The target is a DUF4326 domain-containing protein from the Terrabacteria group, possibly a single domain of a longer chain. The site is a helical surface flanked by loops, mixing charged and hydrophobic side chains.

Target sequence: MQKVVNRRKDREEVYIGRGSKWGNPFKVGEHGAKGECVQLFTEWICRGEGRYLLNQLGELEGKTLGCYCAPKGGTDHTHRPWVCHGQVLLALLQHRRAKLSRRAAA

Starting antibody Fv, heavy and light chains: VH: EVQLQQSGAELVKPGASVKLSCTASGFSVTSKFMHWVKQRPEQGLEWIGRILRKLGLLKYDPKFQGKATITADTSSNAAYLQLSSLTSEDTAVYFCARGPFQLYYWGQGTLVTVSS VL: DIVLTQSPASLAVSLGQRATISCRASESVSDIVSEYMHWYQQKPGQPPKLLIYRVSNLQSGIPTRFSGSGSRTDFTLTINPVEADDVATYYCQQSLNFPLAFGGGTKLEIK

Computed backbone of the complex, before any changes:
Amino acid sequence: MQKVVNRRKDREEVYIGRGSKWGNPFKVGEHGAKGECVQLFTEWICRGEGRYLLNQLGELEGKTLGCYCAPKGGTDHTHRPWVCHGQVLLALLQHRRAKLSRRAAA
Amino acid sequence: EVQLQQSGAELVKPGASVKLSCTASGFSVTSKFMHWVKQRPEQGLEWIGRILRKLGLLKYDPKFQGKATITADTSSNAAYLQLSSLTSEDTAVYFCARGPFQLYYWGQGTLVTVSS
Amino acid sequence: DIVLTQSPASLAVSLGQRATISCRASESVSDIVSEYMHWYQQKPGQPPKLLIYRVSNLQSGIPTRFSGSGSRTDFTLTINPVEADDVATYYCQQSLNFPLAFGGGTKLEIK
Repeated sequence: MQKVVNRRKDREEVYIGRGSKWGNPFKVGEHGAKGECVQLFTEWICRGEGRYLLNQLGELEGKTLGCYCAPKGGTDHTHRPWVCHGQVLLALLQHRRAKLSRRAAA
Repeated sequence: EVQLQQSGAELVKPGASVKLSCTASGFSVTSKFMHWVKQRPEQGLEWIGRILRKLGLLKYDPKFQGKATITADTSSNAAYLQLSSLTSEDTAVYFCARGPFQLYYWGQGTLVTVSS
Repeated sequence: DIVLTQSPASLAVSLGQRATISCRASESVSDIVSEYMHWYQQKPGQPPKLLIYRVSNLQSGIPTRFSGSGSRTDFTLTINPVEADDVATYYCQQSLNFPLAFGGGTKLEIK
């Protein structure tokens, strides 16, 4: 299954960190604690100024995501508490796949 | 220690404008979400809007569009609420608060009285 | 807009007993990450004070006799046991969608 990996440790197919359009605009320490910045990213991408990216999620489908905030060995959206905005993107991708499967079956 | 100190009570005439201040100590006001909340006498709380000045994020309740203007300033380390075209419906206590989702810190409130 | 309906509007409870305050949202206040319902206490002449965030997380410094539960549209604040210091008005607040919204409040009195 798809993972987000730490770019210092593993090779990614798509970079999702600072400087990319997928980056979390909220900095730990400045805008909130680590978990708070993940929640701010969720608000921003789902309901805020970043929601245009929801129509672009297909770019990430099936690809290993990379940033500097992922733990060693990588992670995915099934591992709580979330520490990386990449876990939010993976959850959104899983939700998107489930919706598309329901439409195809109906 | 995080503190939010609000400006003093205002007595104003209908049709005028007023600008309320909320001065932060213990943090930079422009780097945090700052909210304004209205409470009319013996009534509940109404969210007016919020600002994260450093990232240029600003949001209002549509009910306050045109009525309220929220700003924040680094040099004064304060958030501001300006209310225009005041009517008796604007008589209330106005709170500033800090928090991204839930509101962790609150100012003491500023009473605005609109009286003819 | 999400409307929050609190019940009851007022509540009288004997010292040492349980108080239960309900908040119902007109739409779910959940997303894929969390549920965005928060609770505040407000005493006369004071600003609101955060008690509980994201349904059931107790804010630092708040006594454990305050607890929260619920999901999607139905949420509950519980005070058990009620103490004299708990005389106040309690508000729920959602932060899922703009505009942010508060419930109408529930006044708690000691019987």

Numbering runs sequentially along each chain, not by an antibody scheme. Binder residues are labelled heavy or light; the rest belong to the target. Every structure and outcome here is computed, and none is measured.

## Step 1: heavy 33, light 54

Do F to V at heavy position 33 and R to H at light position 54 make the binder stick better? No, predicted binding is worse. Heavy F33 in CDR-H1 rests against F26 and L40, and light R54 in CDR-L2 hydrogen-bonds to Q39. The shorter replacements may not reach, but the variant has no reliable pose to inspect. The starting design stays.

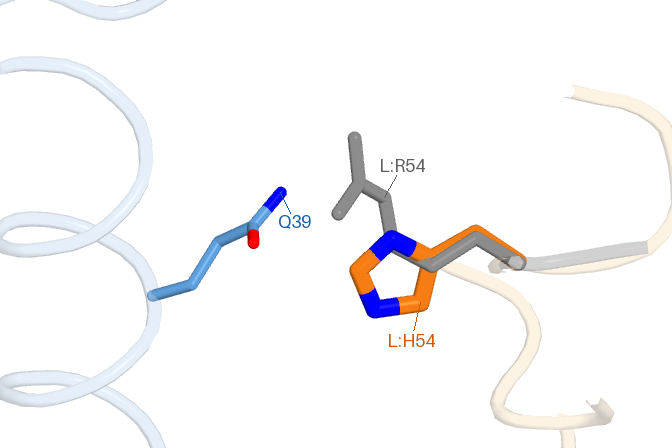
R to H at light 54 near Q39, overlaid on the earlier pose, with the old side chain gray, the new one orange and the target blue. The close-ups each come from a single predicted structure, whose polar contacts are dashed; the text follows the consensus of the predictions, so the two can differ.

## Step 2: heavy 33 and 57

Are F to H at heavy position 33 and L to F at heavy position 57 a help or a liability? A large help, by prediction. Heavy H33 keeps L40 but lets go of F26. In CDR-H2, heavy F57 retains the leucine's contacts with F26 and E49 and adds W44, plausibly because a broad ring suits these aromatic neighbours. Neither swap can claim sole credit, and both carry forward.

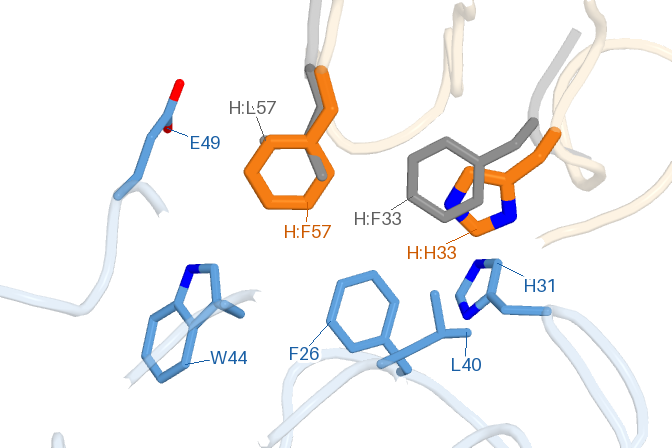
L to F at heavy 57 and F to H at heavy 33, with F26, L40, W44 and E49.

## Step 3: heavy 33 and 57, light 31

What verdict sums up H to W at heavy position 33, F to W at heavy position 57 and D to Q at light position 31? Decline, predicted to be steep. No dependable pose emerges. The tryptophans may crowd L40 and F26, while glutamine cannot keep light D31's salt bridge to R47.

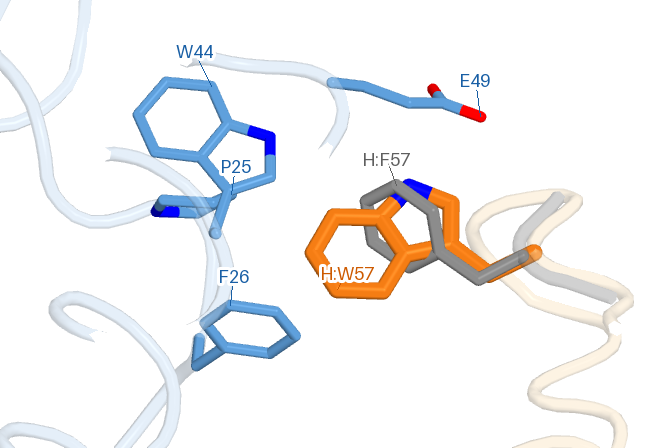
F to W at heavy 57, overlaid on the earlier pose, with P25, F26, W44 and E49.

## Step 4: heavy 50 and 52, light 36

Is a colleague right to expect weaker binding from R to Y at heavy position 50, L to N at heavy position 52 and Y to N at light position 36? Yes, it is modelled as far weaker, with an uncertain pose. The swaps remove the charge pairing with E43, a hydrophobic contact with F26 and H31, and a ring against Q39, respectively. Any could matter.

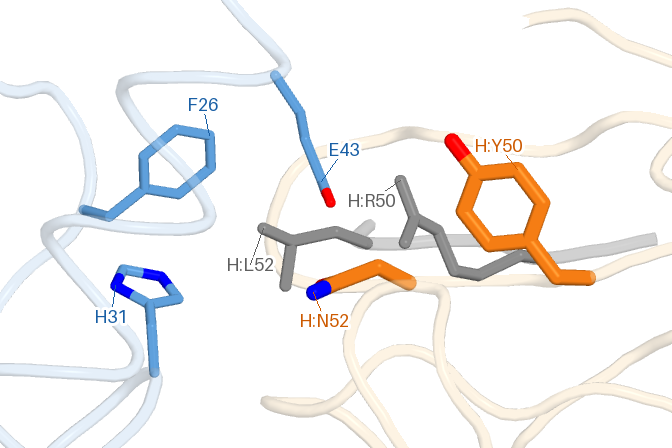
L to N at heavy 52 and R to Y at heavy 50, with F26, H31 and E43.

## Step 5: heavy 54 and 57, light 33

Do K to D at heavy position 54, F to R at heavy position 57 and V to A at light position 33 tighten the grip? Yes, predicted binding improves. Heavy R57 gives up W44 but forms salt bridges with E43 and E49. Light A33 still touches T42 and W82, and restores a backbone hydrogen bond to R80. These gains may outweigh heavy D54, which trades a salt bridge with E30 for a like-charge encounter. All three swaps join the best design so far.

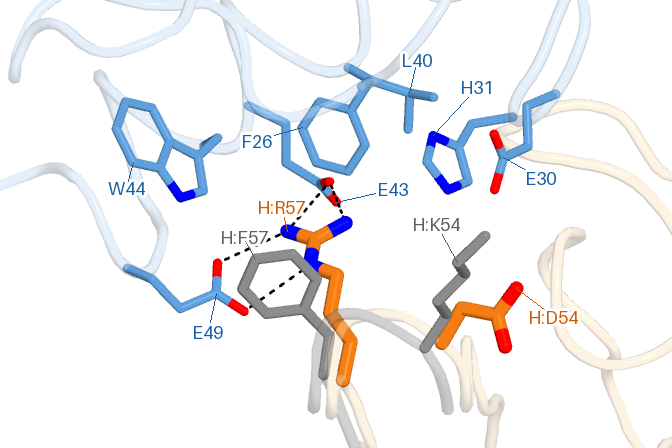
F to R at heavy 57 and K to D at heavy 54, with F26, E30, E43 and E49.

## Step 6: heavy 57, light 96 and 97

Do R to L at heavy position 57, L to F at light position 96 and N to D at light position 97 help or hurt? They hurt badly in the prediction. Heavy L57 touches only F26, and the salt bridges are gone. In CDR-L3, light F96 keeps the leucine's contacts with R47, and light D97 only grazes R47, as the asparagine does.

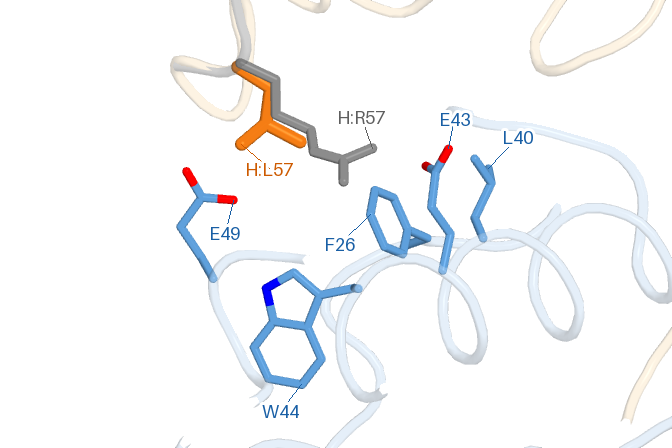
R to L at heavy 57, with F26, E43 and E49.

## Step 7: heavy 57, light 96

What follows from R to I at heavy position 57 and L to D at light position 96? Decline, computed to be large. The model cannot place this variant with confidence. Isoleucine cannot pair with E43 or E49, and aspartate offers less surface to lay against R47.

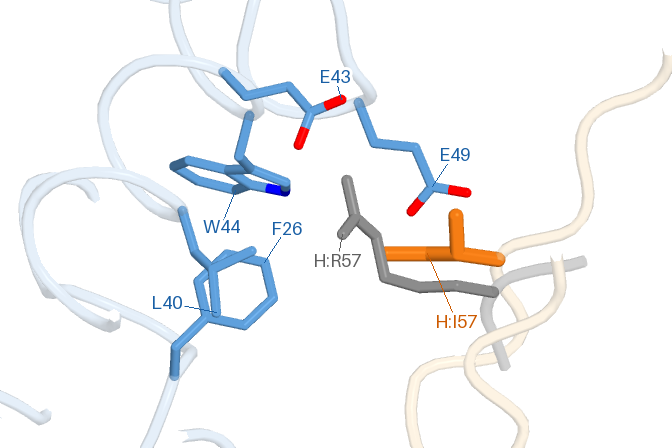
R to I at heavy 57, with F26, E43 and E49.

## Step 8: heavy 52, light 33

Should we suspect that L to Y at heavy position 52 and A to P at light position 33 weaken binding? Yes, the predicted loss is large, and the pose is unresolved. Tyrosine may be too bulky beside F26. Proline constrains the backbone and lacks an amide hydrogen, which could disturb CDR-L1's bond to R80.

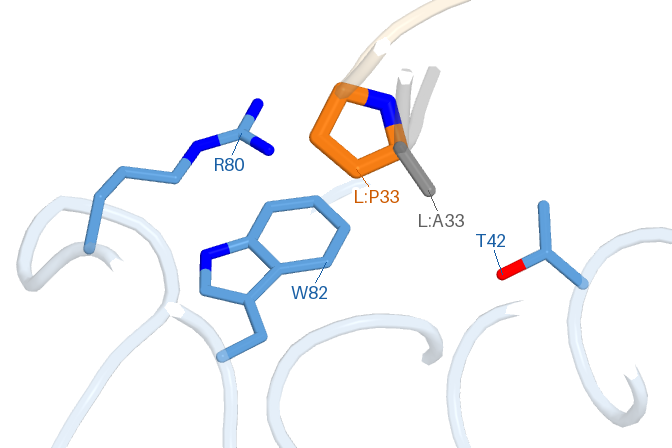
A to P at light 33, overlaid on the earlier pose, with T42, R80 and W82.

## Step 9: heavy 57, light 96

Does the binder hold on better with just R to L at heavy position 57 and L to F at light position 96? No, modelled binding is worse. Heavy L57 again loses E43 and E49, while light F96 stays on R47. The drop is smaller than in step 6, suggesting that light D97 adds a cost there, though its faint contact doesn't explain why.

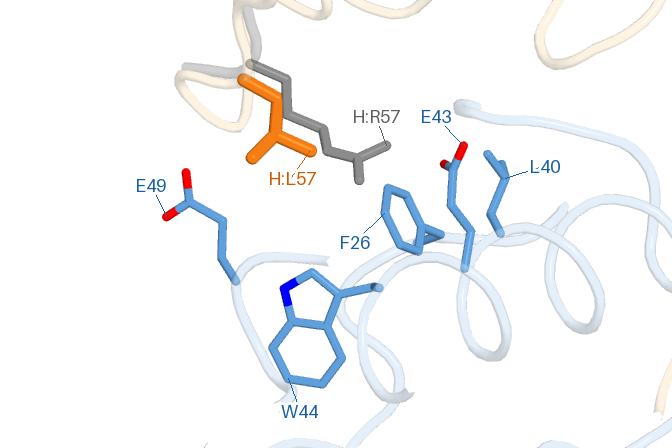
R to L at heavy 57, with F26, E43, W44 and E49.

## Step 10: heavy 57, light 100

Are R to F at heavy position 57 and L to H at light position 100 an asset or a liability? An asset: predicted binding improves. Heavy F57 gives up the salt bridges but regains W44 alongside F26 and E49, so aromatic packing may serve at least as well as charge. Light position 100 makes no stable contact either way, though it could act indirectly. Both swaps enter the best design so far.

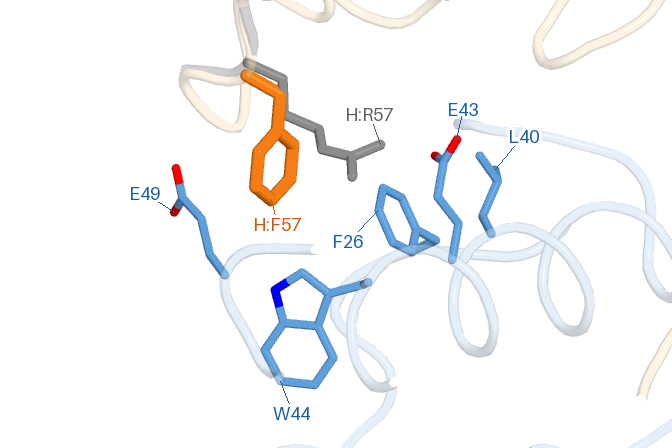
R to F at heavy 57, with F26, E43, W44 and E49.

## Step 11: heavy 52, light 96

Which word fits L to Q at heavy position 52 and L to D at light position 96? Decline, and a large one by prediction. Heavy Q52 leaves F26 and only brushes H31. Light D96 keeps the backbone hydrogen bond to R47 but stops packing against it, and forms no salt bridge despite its charge. Lost hydrophobic contact is a likely cause.

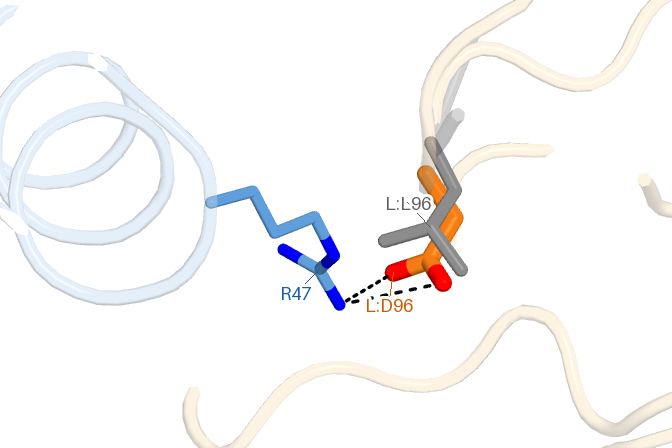
L to D at light 96, with R47.

## Step 12: heavy 33, light 34

Would a sceptic be right that H to N at heavy position 33 and S to L at light position 34 bind more poorly? Yes, predicted binding is much poorer, with no trustworthy pose. Asparagine lacks the ring that meets L40, and leucine may not fit where the small serine touches Q39.

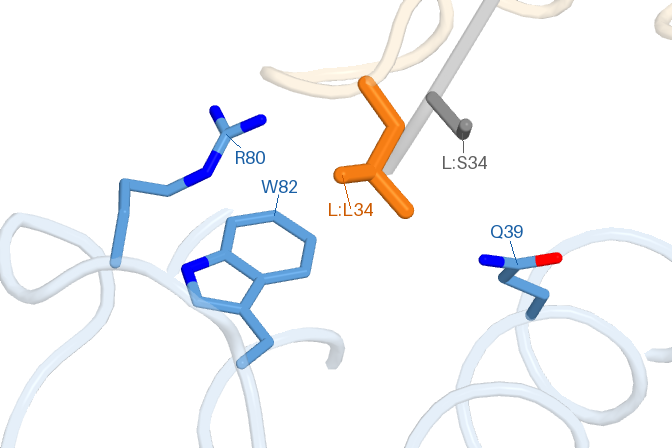
S to L at light 34, with Q39, R80 and W82.

## Step 13: light 96 and 97

Do L to F at light position 96 and N to Y at light position 97 strengthen binding? No, it is predicted to weaken. Light F96 preserves the contacts with R47, and light Y97 remains peripheral. Nearby, light D31 stops packing against R47, but the contacts offer little further explanation.

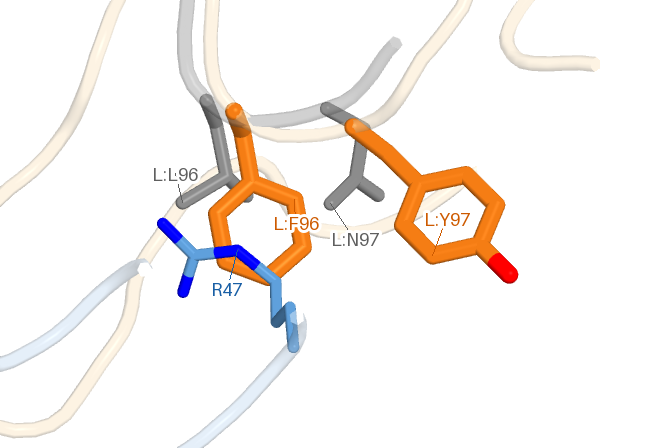
L to F at light 96 and N to Y at light 97, with R47.

## Step 14: heavy 104, light 36

Are Y to N at heavy position 104 and Y to H at light position 36 a gain or a cost? A cost, the model predicts. Heavy N104 in CDR-H3 loses a marginal touch on E36, and light H36 no longer holds Q39. Heavy F57 also slips from W44, so the tyrosines may help seat the wider interface.

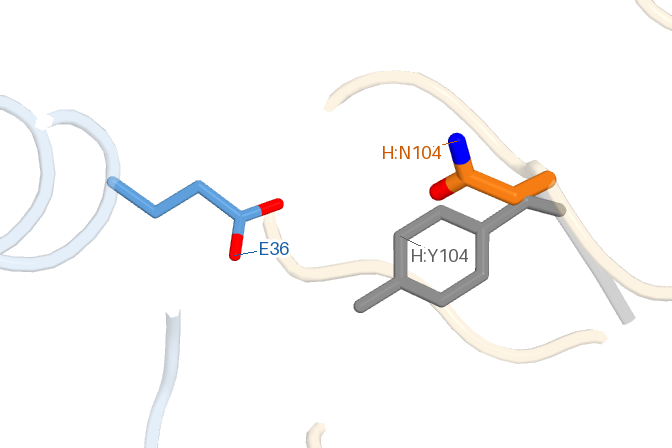
Y to N at heavy 104, with E36.

## Step 15: light 32, 33 and 96

What is the verdict on I to S at light position 32, A to V at light position 33 and L to F at light position 96? Decline, predicted to be severe. Light S32 keeps R80 and W82 but loses L92. Light V33 adds Q39 but drops its backbone bond to R80, while light F96 still holds R47. Light D31 also loses its packing on T42 and R47, suggesting that CDR-L1 sits less snugly.

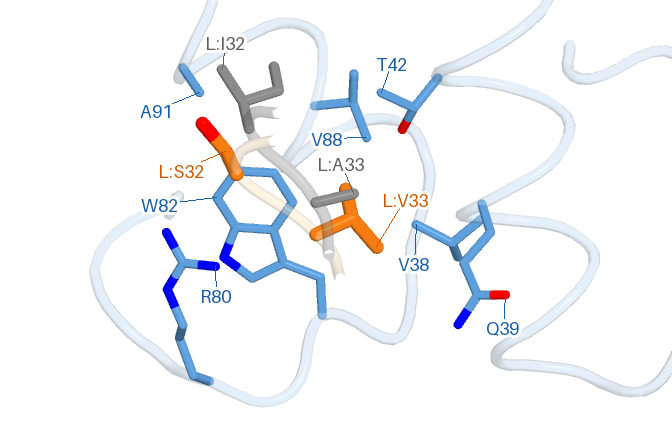
A to V at light 33 and I to S at light 32, with Q39, T42, R80 and W82.

## Step 16: heavy 50 and 104, light 31

Is it fair to expect poorer binding from R to K at heavy position 50, Y to N at heavy position 104 and D to S at light position 31? Yes, far poorer in the model, which finds no convincing pose. Serine cannot form a salt bridge with R47, lysine may pair less well with E43, and asparagine may fall short of E36.

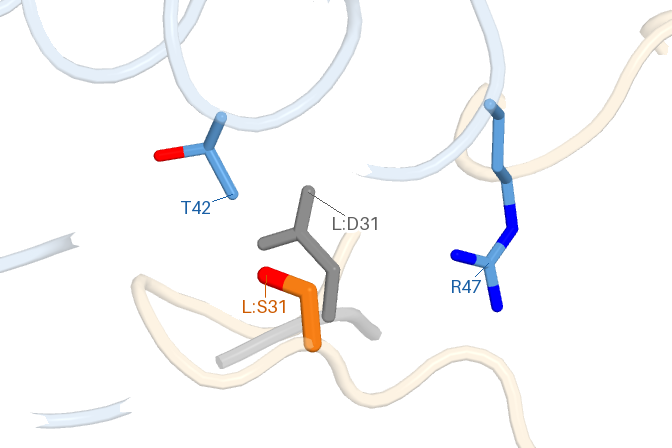
D to S at light 31, with T42 and R47.

## What this target wants

The best design overall comes from step 10. It has a confidently modelled interface and is predicted to bind far better than the start, carrying heavy H33, D54 and F57 and light A33 and H100.

Final sequences: VH: EVQLQQSGAELVKPGASVKLSCTASGFSVTSKHMHWVKQRPEQGLEWIGRILRDLGFLKYDPKFQGKATITADTSSNAAYLQLSSLTSEDTAVYFCARGPFQLYYWGQGTLVTVSS VL: DIVLTQSPASLAVSLGQRATISCRASESVSDIASEYMHWYQQKPGQPPKLLIYRVSNLQSGIPTRFSGSGSRTDFTLTINPVEADDVATYYCQQSLNFPHAFGGGTKLEIK

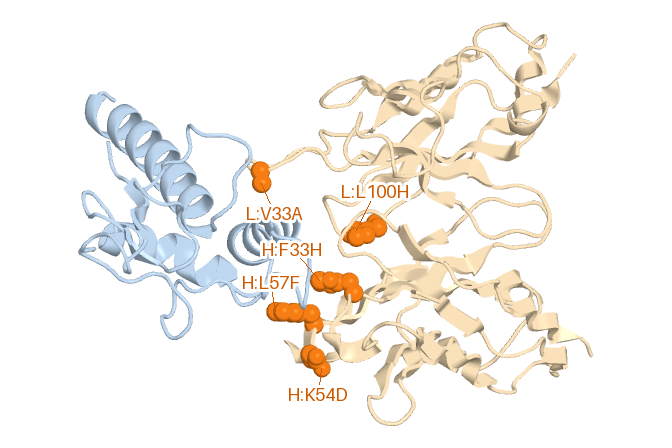
The final complex, target pale blue and binder pale orange, with side chains that differ from the start as orange spheres.

Because swaps come in groups, individual preferences are inferences. On the heavy chain, the predictions favor phenylalanine at 57 against F26, W44 and E49, with arginine a workable alternative. They favor leucine at 52 beside F26 and H31, a modest ring at 33 on L40, and arginine at 50 opposite E43. Heavy L55, P100 and F101 add packing but are never varied.

On the light chain, they favor aspartate at 31 and leucine at 96 around R47, and a hydrophobic residue at 32 against W82 and L92. Small side chains suit 33, where the backbone bonds to R80, and 34, which joins light Y36 against Q39.

The predictions argue against making the leucines at heavy 52 and light 96 polar, removing the salt bridges to E43 and R47, or adding bulk such as tryptophan at heavy 33 and 57 or phenylalanine at light 96.